The target was a winged helix-turn-helix transcriptional regulator from an unclassified Streptomyces, possibly a single domain of it.

Target sequence: MTIAKDGPRLRSVQVADELRKELDAGKYVPGKKMPSIKDLAERFDVAEETVKKGLATLREERRIFSVPNRGHFVVDPDSEAGEATAGREDVLELISALRSEVRELNTRVAQLEERIDSGDA

Starting minibinder: SRHMYLIDRIVRLLAGSPYFRYYFKLVRKFARKYLGDEDADEAAEEAADDALSDAELAEKLESILKELPVYVLEHMVEIFEEAVKSQ

Folding the sequences together gives this model.
């Protein structure tokens, strides 16, 4: 717990400072997802809104970026296209996996229905 | 909207299938990975989901799908239309 509830600085500023320190120390892998707002709020013992404000500061500093509905990601200075295309290839892989799993389930359903129909005939 | 149209279509496809709960688990698994919630307690979530009625589960599915972008929902419609048509 590094966030002082009675400190002289806003708690959102303290959250941003701690996360910046951790980013500088290499705790979070460039190009990878930051912990969720919920997890950070639990970790720092602050409201989620406080974390959101702290993350907004880091976004303005271009240390992290937001991907709609996926959360915040660590800027990779070696990947200029990373923010614009962040996670698209990974999402397409997730979609491919979902398609395979649904097809596998559907194949098993079809096989079971075929055996039942043949048994009834 | 296009977004809500796709969500409603997926919910109707899945909730109308006798395999709804199995399809729901696959969508849940996808959503956890998409949102980066891989640290979530999957066993606790599955136990909670298993306790829901089909109507409650359909409402939860809708809330999950609302977090997904249109292009993902378009792929999901395609996937589940194929699966349901062959049943």
């Amino acid at each position: 717990m590094t966030i002082a509830k009675d400190g002289p600085r806003l708690r959102s500023v303290q959250v941003a400072d701690e996360l910046r320190k951790e980013l500088d120390a290499g705790k979070y892998v460039p190009g990878k997802k930051m912990p969720s707002i919920k997890d950070l709020a639990e970790r720092f013992d602050v409201a989620e809104e406080t974390v959101k404000k702290g993350l907004a500061t880091l976004r303005e500093e271009r240390r992290i970026f937001s991907v709609p509905n996926r959360g915040h990601f660590v800027v990779d200075p070696d990947s200029e296209a990373g923010e614009a295309t962040a996670g698209r290839e990974d999402v397409l892989e997730l979609i491919s996996a979902l398609r395979s799993e649904v097809r596998e389930l559907n194949t098993r359903v079809a096989q079971l229905e075929e055996r039942i129909d043949s048994g009834d005939a | 909207s296009r977004h809500m149209y796709l969500i409603d279509r997926i919910v109707r496809l899945l909730a109308g299938s006798p395999y709804f709960r199995y399809y729901f688990k696959l969508v849940r698994k996808f959503a956890r990975k998409y949102l980066g919630d891989e640290d979530a307690d999957e066993a606790a979530e599955e136990a909670a989901d298993d306790a829901l009625s089909d109507a409650e589960l359909a409402e939860k599915l809708e809330s999950i799908l609302k977090e997904l972008p249109v292009y993902v929902l378009e792929h999901m419609v395609e996937i589940f239309e194929e699966a349901v048509k062959s049943q």

All structures and changes in binding reported here were predicted by computation, and none was measured.

The first candidate combined D37→F, at a binder loop position without steady target contact, and I79→F, where the isoleucine in helix 5 lay against target L98, R99 and V102. When these mutations were introduced into the starting design, predicted binding was weakened. F37 found no partner and F79 kept the same neighbors, while binder E82 lost its salt bridge to target R103. An unpaired aromatic ring or extra bulk at the interface could have been responsible.

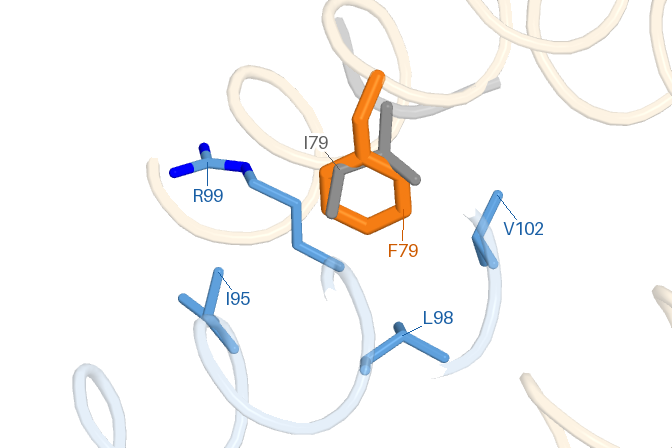
I79→F near target I95, L98, R99 and V102, with the old side chain in gray, the new one in orange and target residues in blue. In every panel, a dashed line is a polar contact in that particular model; a bond that most other predictions lack is treated as absent in the text.

E67→Q altered a glutamate in binder helix 4 that had no steady partner. Judged against the starting design, it conferred improved predicted binding, and the candidate became the working design. Q67 rested on target A56, R59 and E60 and hydrogen-bonded to R59, while binder S63 gained a hydrogen bond to target E60. Removing a negative charge near E60 probably let this helix settle against the target.

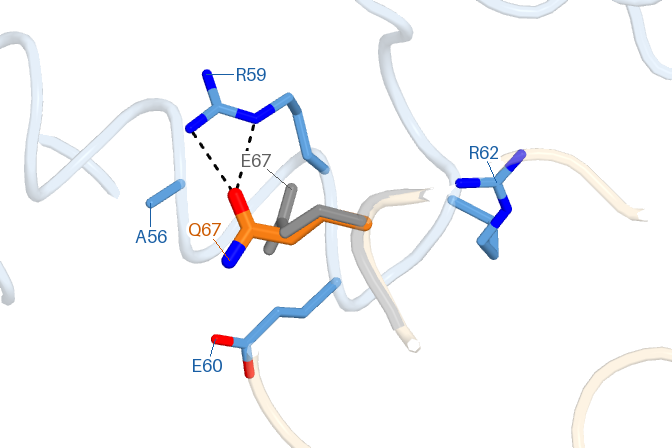
E67→Q with target A56, R59, E60 and R62.

Next came L26→I and K66→Q. In helix 2, L26 had touched target E101, V102 and L105; in helix 4, K66 had lain against target E60, with a backbone hydrogen bond to R62. For this pair, the computed verdict was unfavorable. I26 exchanged L105 for target L98, Q66 made no steady contact, and the bond from binder S63 to E60 disappeared. The lysine's positive charge may have helped hold this region beside E60.

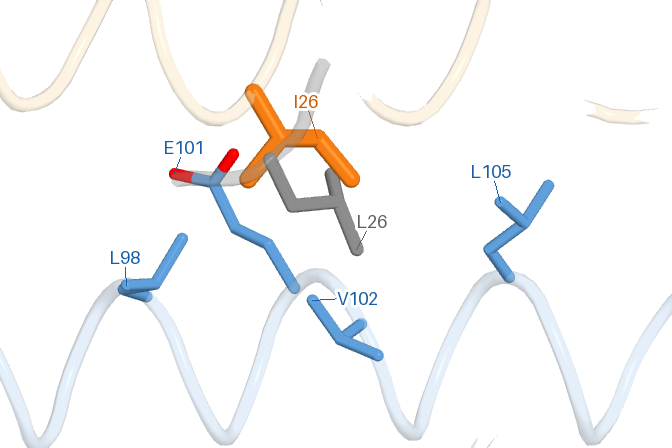
L26→I with target L98, E101, V102 and L105.

P69→E replaced a binder loop proline that rested on target E83. Once it was introduced, the modelled interaction weakened greatly. The binder shifted, E69 found no partner, and binder S63, K66 and Q67 all lost contacts. A rigid proline plausibly positioned the neighboring helices, whereas glutamate added flexibility and a like charge near E83.

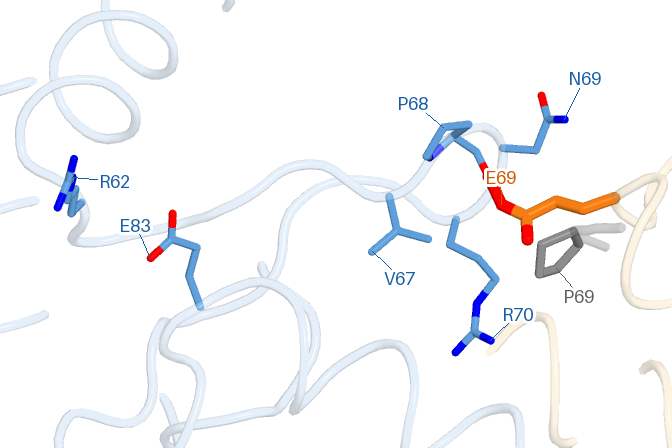
P69→E with target R62, V67, P68, N69, R70 and E83.

K66→S, at the lysine beside target E60 and R62, was paired with Y71→F, whose tyrosine in helix 5 touched target A84, R88 and V91. With both in the working design, predicted binding was weakened. S66 only grazed target K53, F71 retained just V91, and binder S63 again lost its bond to E60. The repeated loss pointed toward K66, although neither mutation was tested alone.

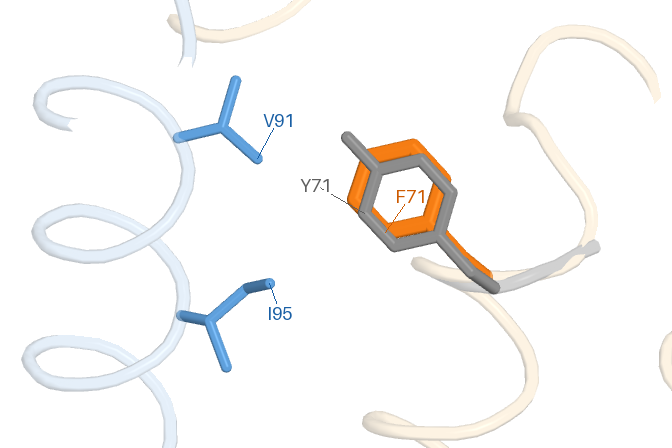
Y71→F with target V91 and I95.

The following candidate carried L35→H, in helix 2 against target R59, and F80→W, in helix 5 against target V102. Relative to the working design, it conferred improved computed binding, and both mutations were carried forward. H35 packed against and hydrogen-bonded to target R59 and S66, while W80 stayed on V102. Histidine seemed better suited than leucine to this polar patch, but the larger ring of tryptophan may also have contributed.

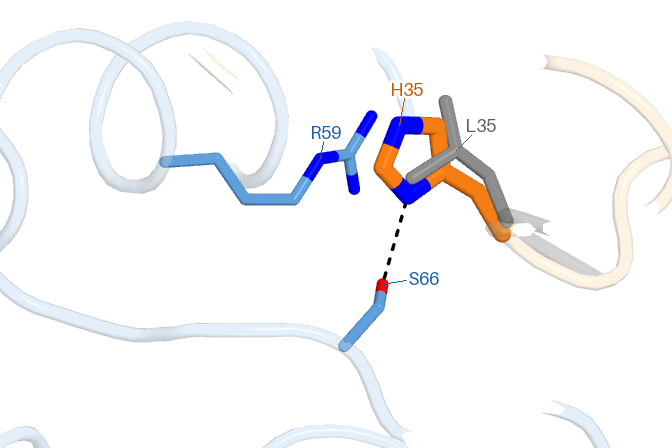
L35→H with target R59 and S66.

Q67→L changed the binder glutamine that touched target A56, R59 and E60. The predicted verdict was strongly unfavorable. L67 moved to target K52 and K53 and bonded to R59 only through its backbone, while binder Y34 and H35 lost packing contacts. Taken with the original glutamate, this suggested that the site preferred an uncharged side chain capable of hydrogen bonding.

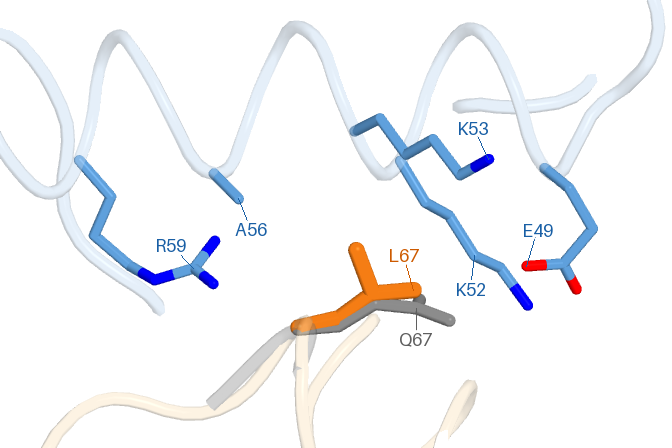
Q67→L with target E49, K52, K53, A56 and R59.

D37→S and V84→L involved a loop aspartate that now brushed target K52 and R59 and a helix 5 valine with no steady partner. Once they were introduced, the modelled interaction weakened sharply. Neither new residue engaged the target, and binder D39 lost its salt bridge to K52. Less negative charge near this basic patch may have mattered, but the contacts did not explain the size of the effect.

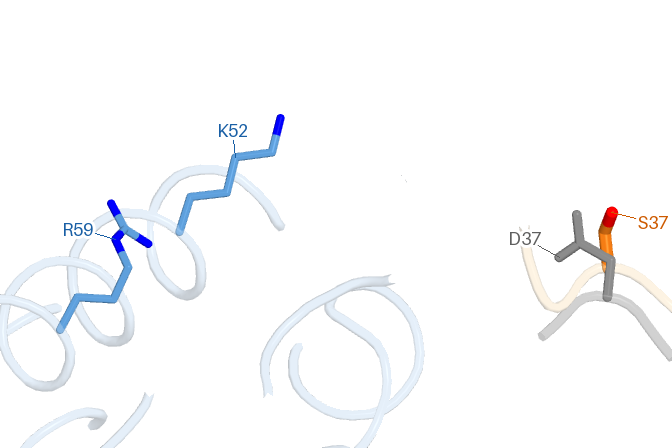
D37→S with target K52 and R59.

E82→I replaced the helix 5 glutamate that formed a salt bridge with target R103. When it was introduced, predicted binding was left essentially unchanged, and the working design was retained. I82 had no steady contact, so the bridge appeared dispensable.

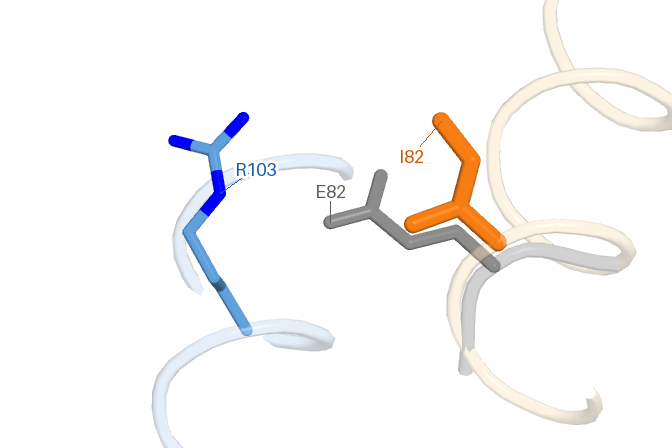
E82→I with target R103.

Y19→F was combined with L26→A. The loop tyrosine had packed against target V109 and hydrogen-bonded to E113, and the leucine had touched target E101 and V102. Judged against the working design, the pair conferred no appreciable change in computed binding and was not adopted. F19 kept V109, while A26 merely grazed target L98, E101 and L105. Neither the hydroxyl nor the leucine's bulk seemed essential.

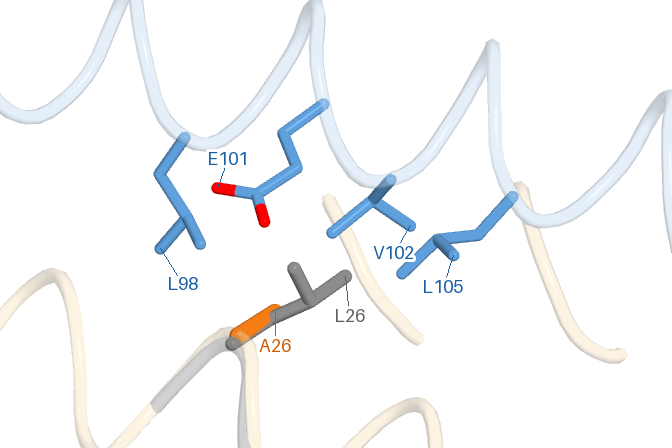
L26→A with target L98, E101, V102 and L105.

Y71→F, at the tyrosine against target A84, R88 and V91, was then paired with H75→E, which rested on target I95 in its histidine form. The predicted verdict was neutral, and the working design stood. F71 lost R88, while E75 kept I95 and formed a salt bridge with target R99. These effects may have offset each other, or both may have been small.

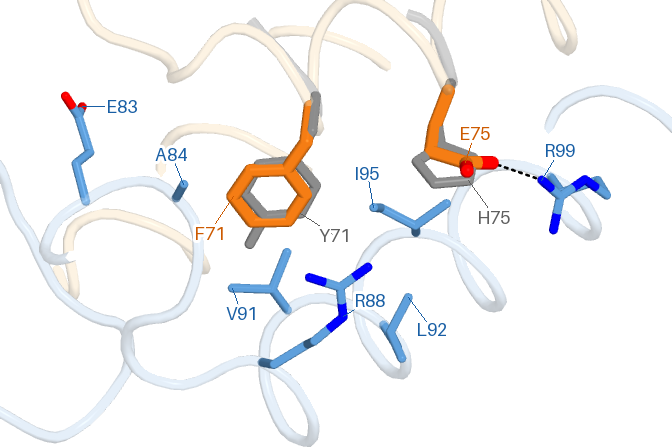
Y71→F and H75→E with target E83, A84, R88, V91, L92, I95 and R99.

I79→L revisited the binder position against target L98, R99 and V102. Once it was introduced, the modelled interaction persisted largely unaltered, and isoleucine was kept. Leucine reached the same residues, suggesting that either aliphatic shape fitted.

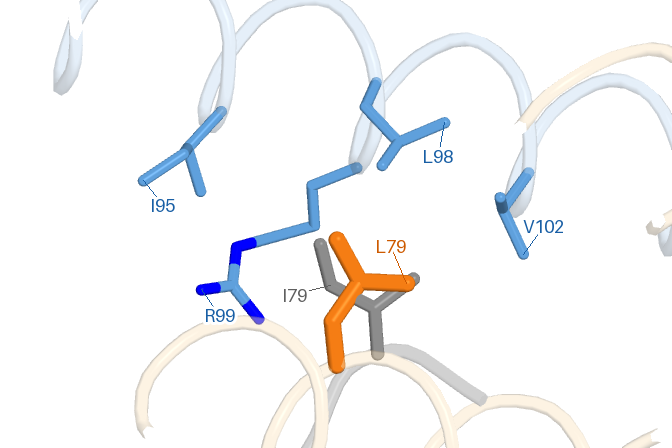
I79→L with target I95, L98, R99 and V102.

Y19→M, at the tyrosine touching target V109 and E113, came with F30→G, whose ring in helix 2 covered target L94, I95 and L98. With these mutations, predicted binding was essentially unchanged, and neither was kept. M19 lay against target L105 and V109, while G30 made no steady contact. The contacts left it unclear why losing the ring was tolerated.

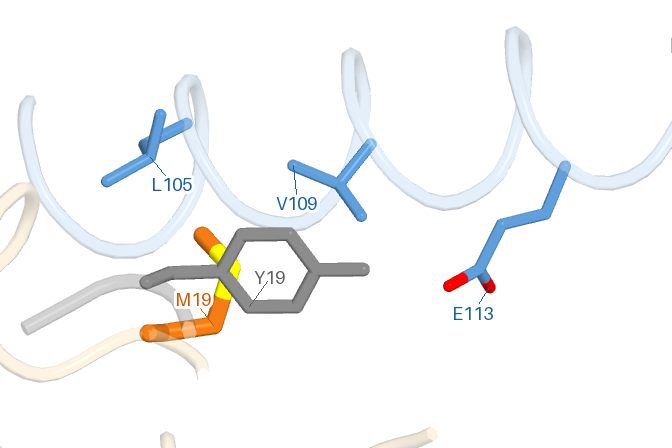
Y19→M with target L105, V109 and E113.

Y22→E and M76→A altered a helix 2 residue on target L105 and a helix 5 residue on target L98. Against the working design, they conferred no evident change in computed binding and were set aside. E22 still touched L105. A76 lost contact, but binder W80 reached L98 and may have compensated.

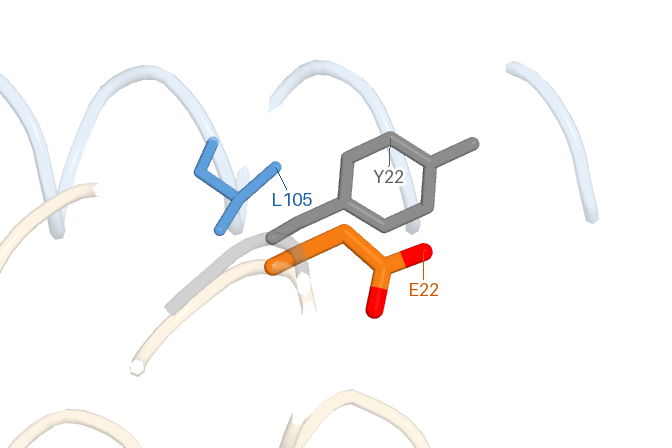
Y22→E with target L105.

L26→K, at the leucine against target E101 and V102, was joined by S63→Y, at the helix 4 serine hydrogen-bonded to target E60. Here the predicted verdict was unfavorable. K26 kept E101 but approached the like charge of target R108, and Y63 packed against E60 without the hydrogen bond. Either repulsion or the missing bond could have accounted for the decline.

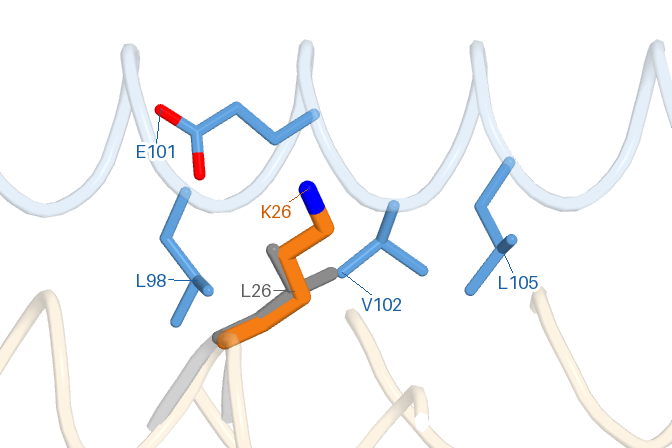
L26→K with target L98, E101, V102 and L105.

V72→I and V84→Q changed helix 5 valines, the former resting on target I95 and the latter without a steady partner. Once they were introduced, the modelled interaction weakened. I72 moved to target V91, Q84 stayed unengaged, and binder S86 lost its hydrogen bond to target N106. The larger side chains may have nudged the helix out of place.

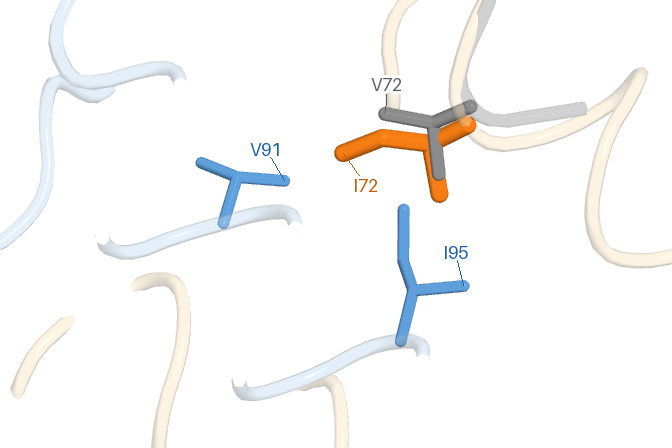
V72→I with target V91 and I95.

The best design overall therefore carried L35→H, E67→Q and F80→W. It was predicted to bind far better than the starting design, with a confidently modelled interface.

Final minibinder: SRHMYLIDRIVRLLAGSPYFRYYFKLVRKFARKYHGDEDADEAAEEAADDALSDAELAEKLESILKQLPVYVLEHMVEIWEEAVKSQ

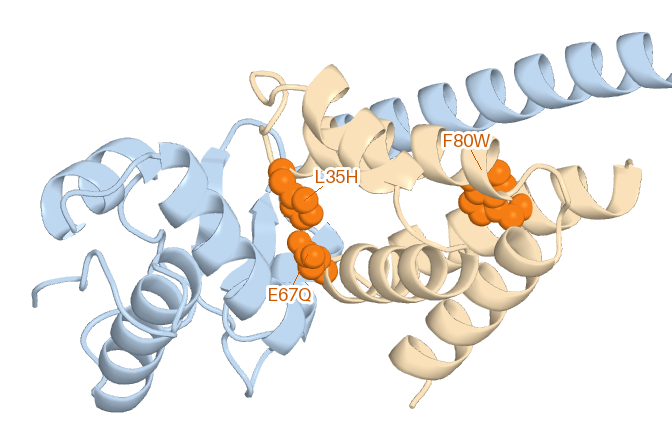
The final complex, with the target in pale blue, the binder in pale orange and side chains differing from the start as orange spheres.

The predictions favored a binder that engaged two surfaces of the target. Along the largely nonpolar helical stripe from target V91 to V109, binder helices 2 and 5 supplied mostly aromatic and aliphatic side chains, including F30, Y34, Y71, V72, I79 and W80. This surface was fairly forgiving: position 79 accepted leucine, and positions 19, 22, 26, 30 and 76 each tolerated a smaller residue in paired mutations.

The polar patch around target R59, E60, R62 and S66 appeared more demanding. The clearest preferences were for a neutral amide at binder position 67 and proline at 69. Paired mutations also supported a hydrogen-bonding histidine at 35, a small hydroxyl at 63, lysine at 66 and aspartate at 37. The predictions argued against glutamate at 67 or 69 and leucine at 67 and, less certainly, against lysine at 26, phenylalanine at 79 and larger residues at 72 or 84. Every candidate that lost the hydrogen bond between binder position 63 and target E60 was predicted to bind more weakly.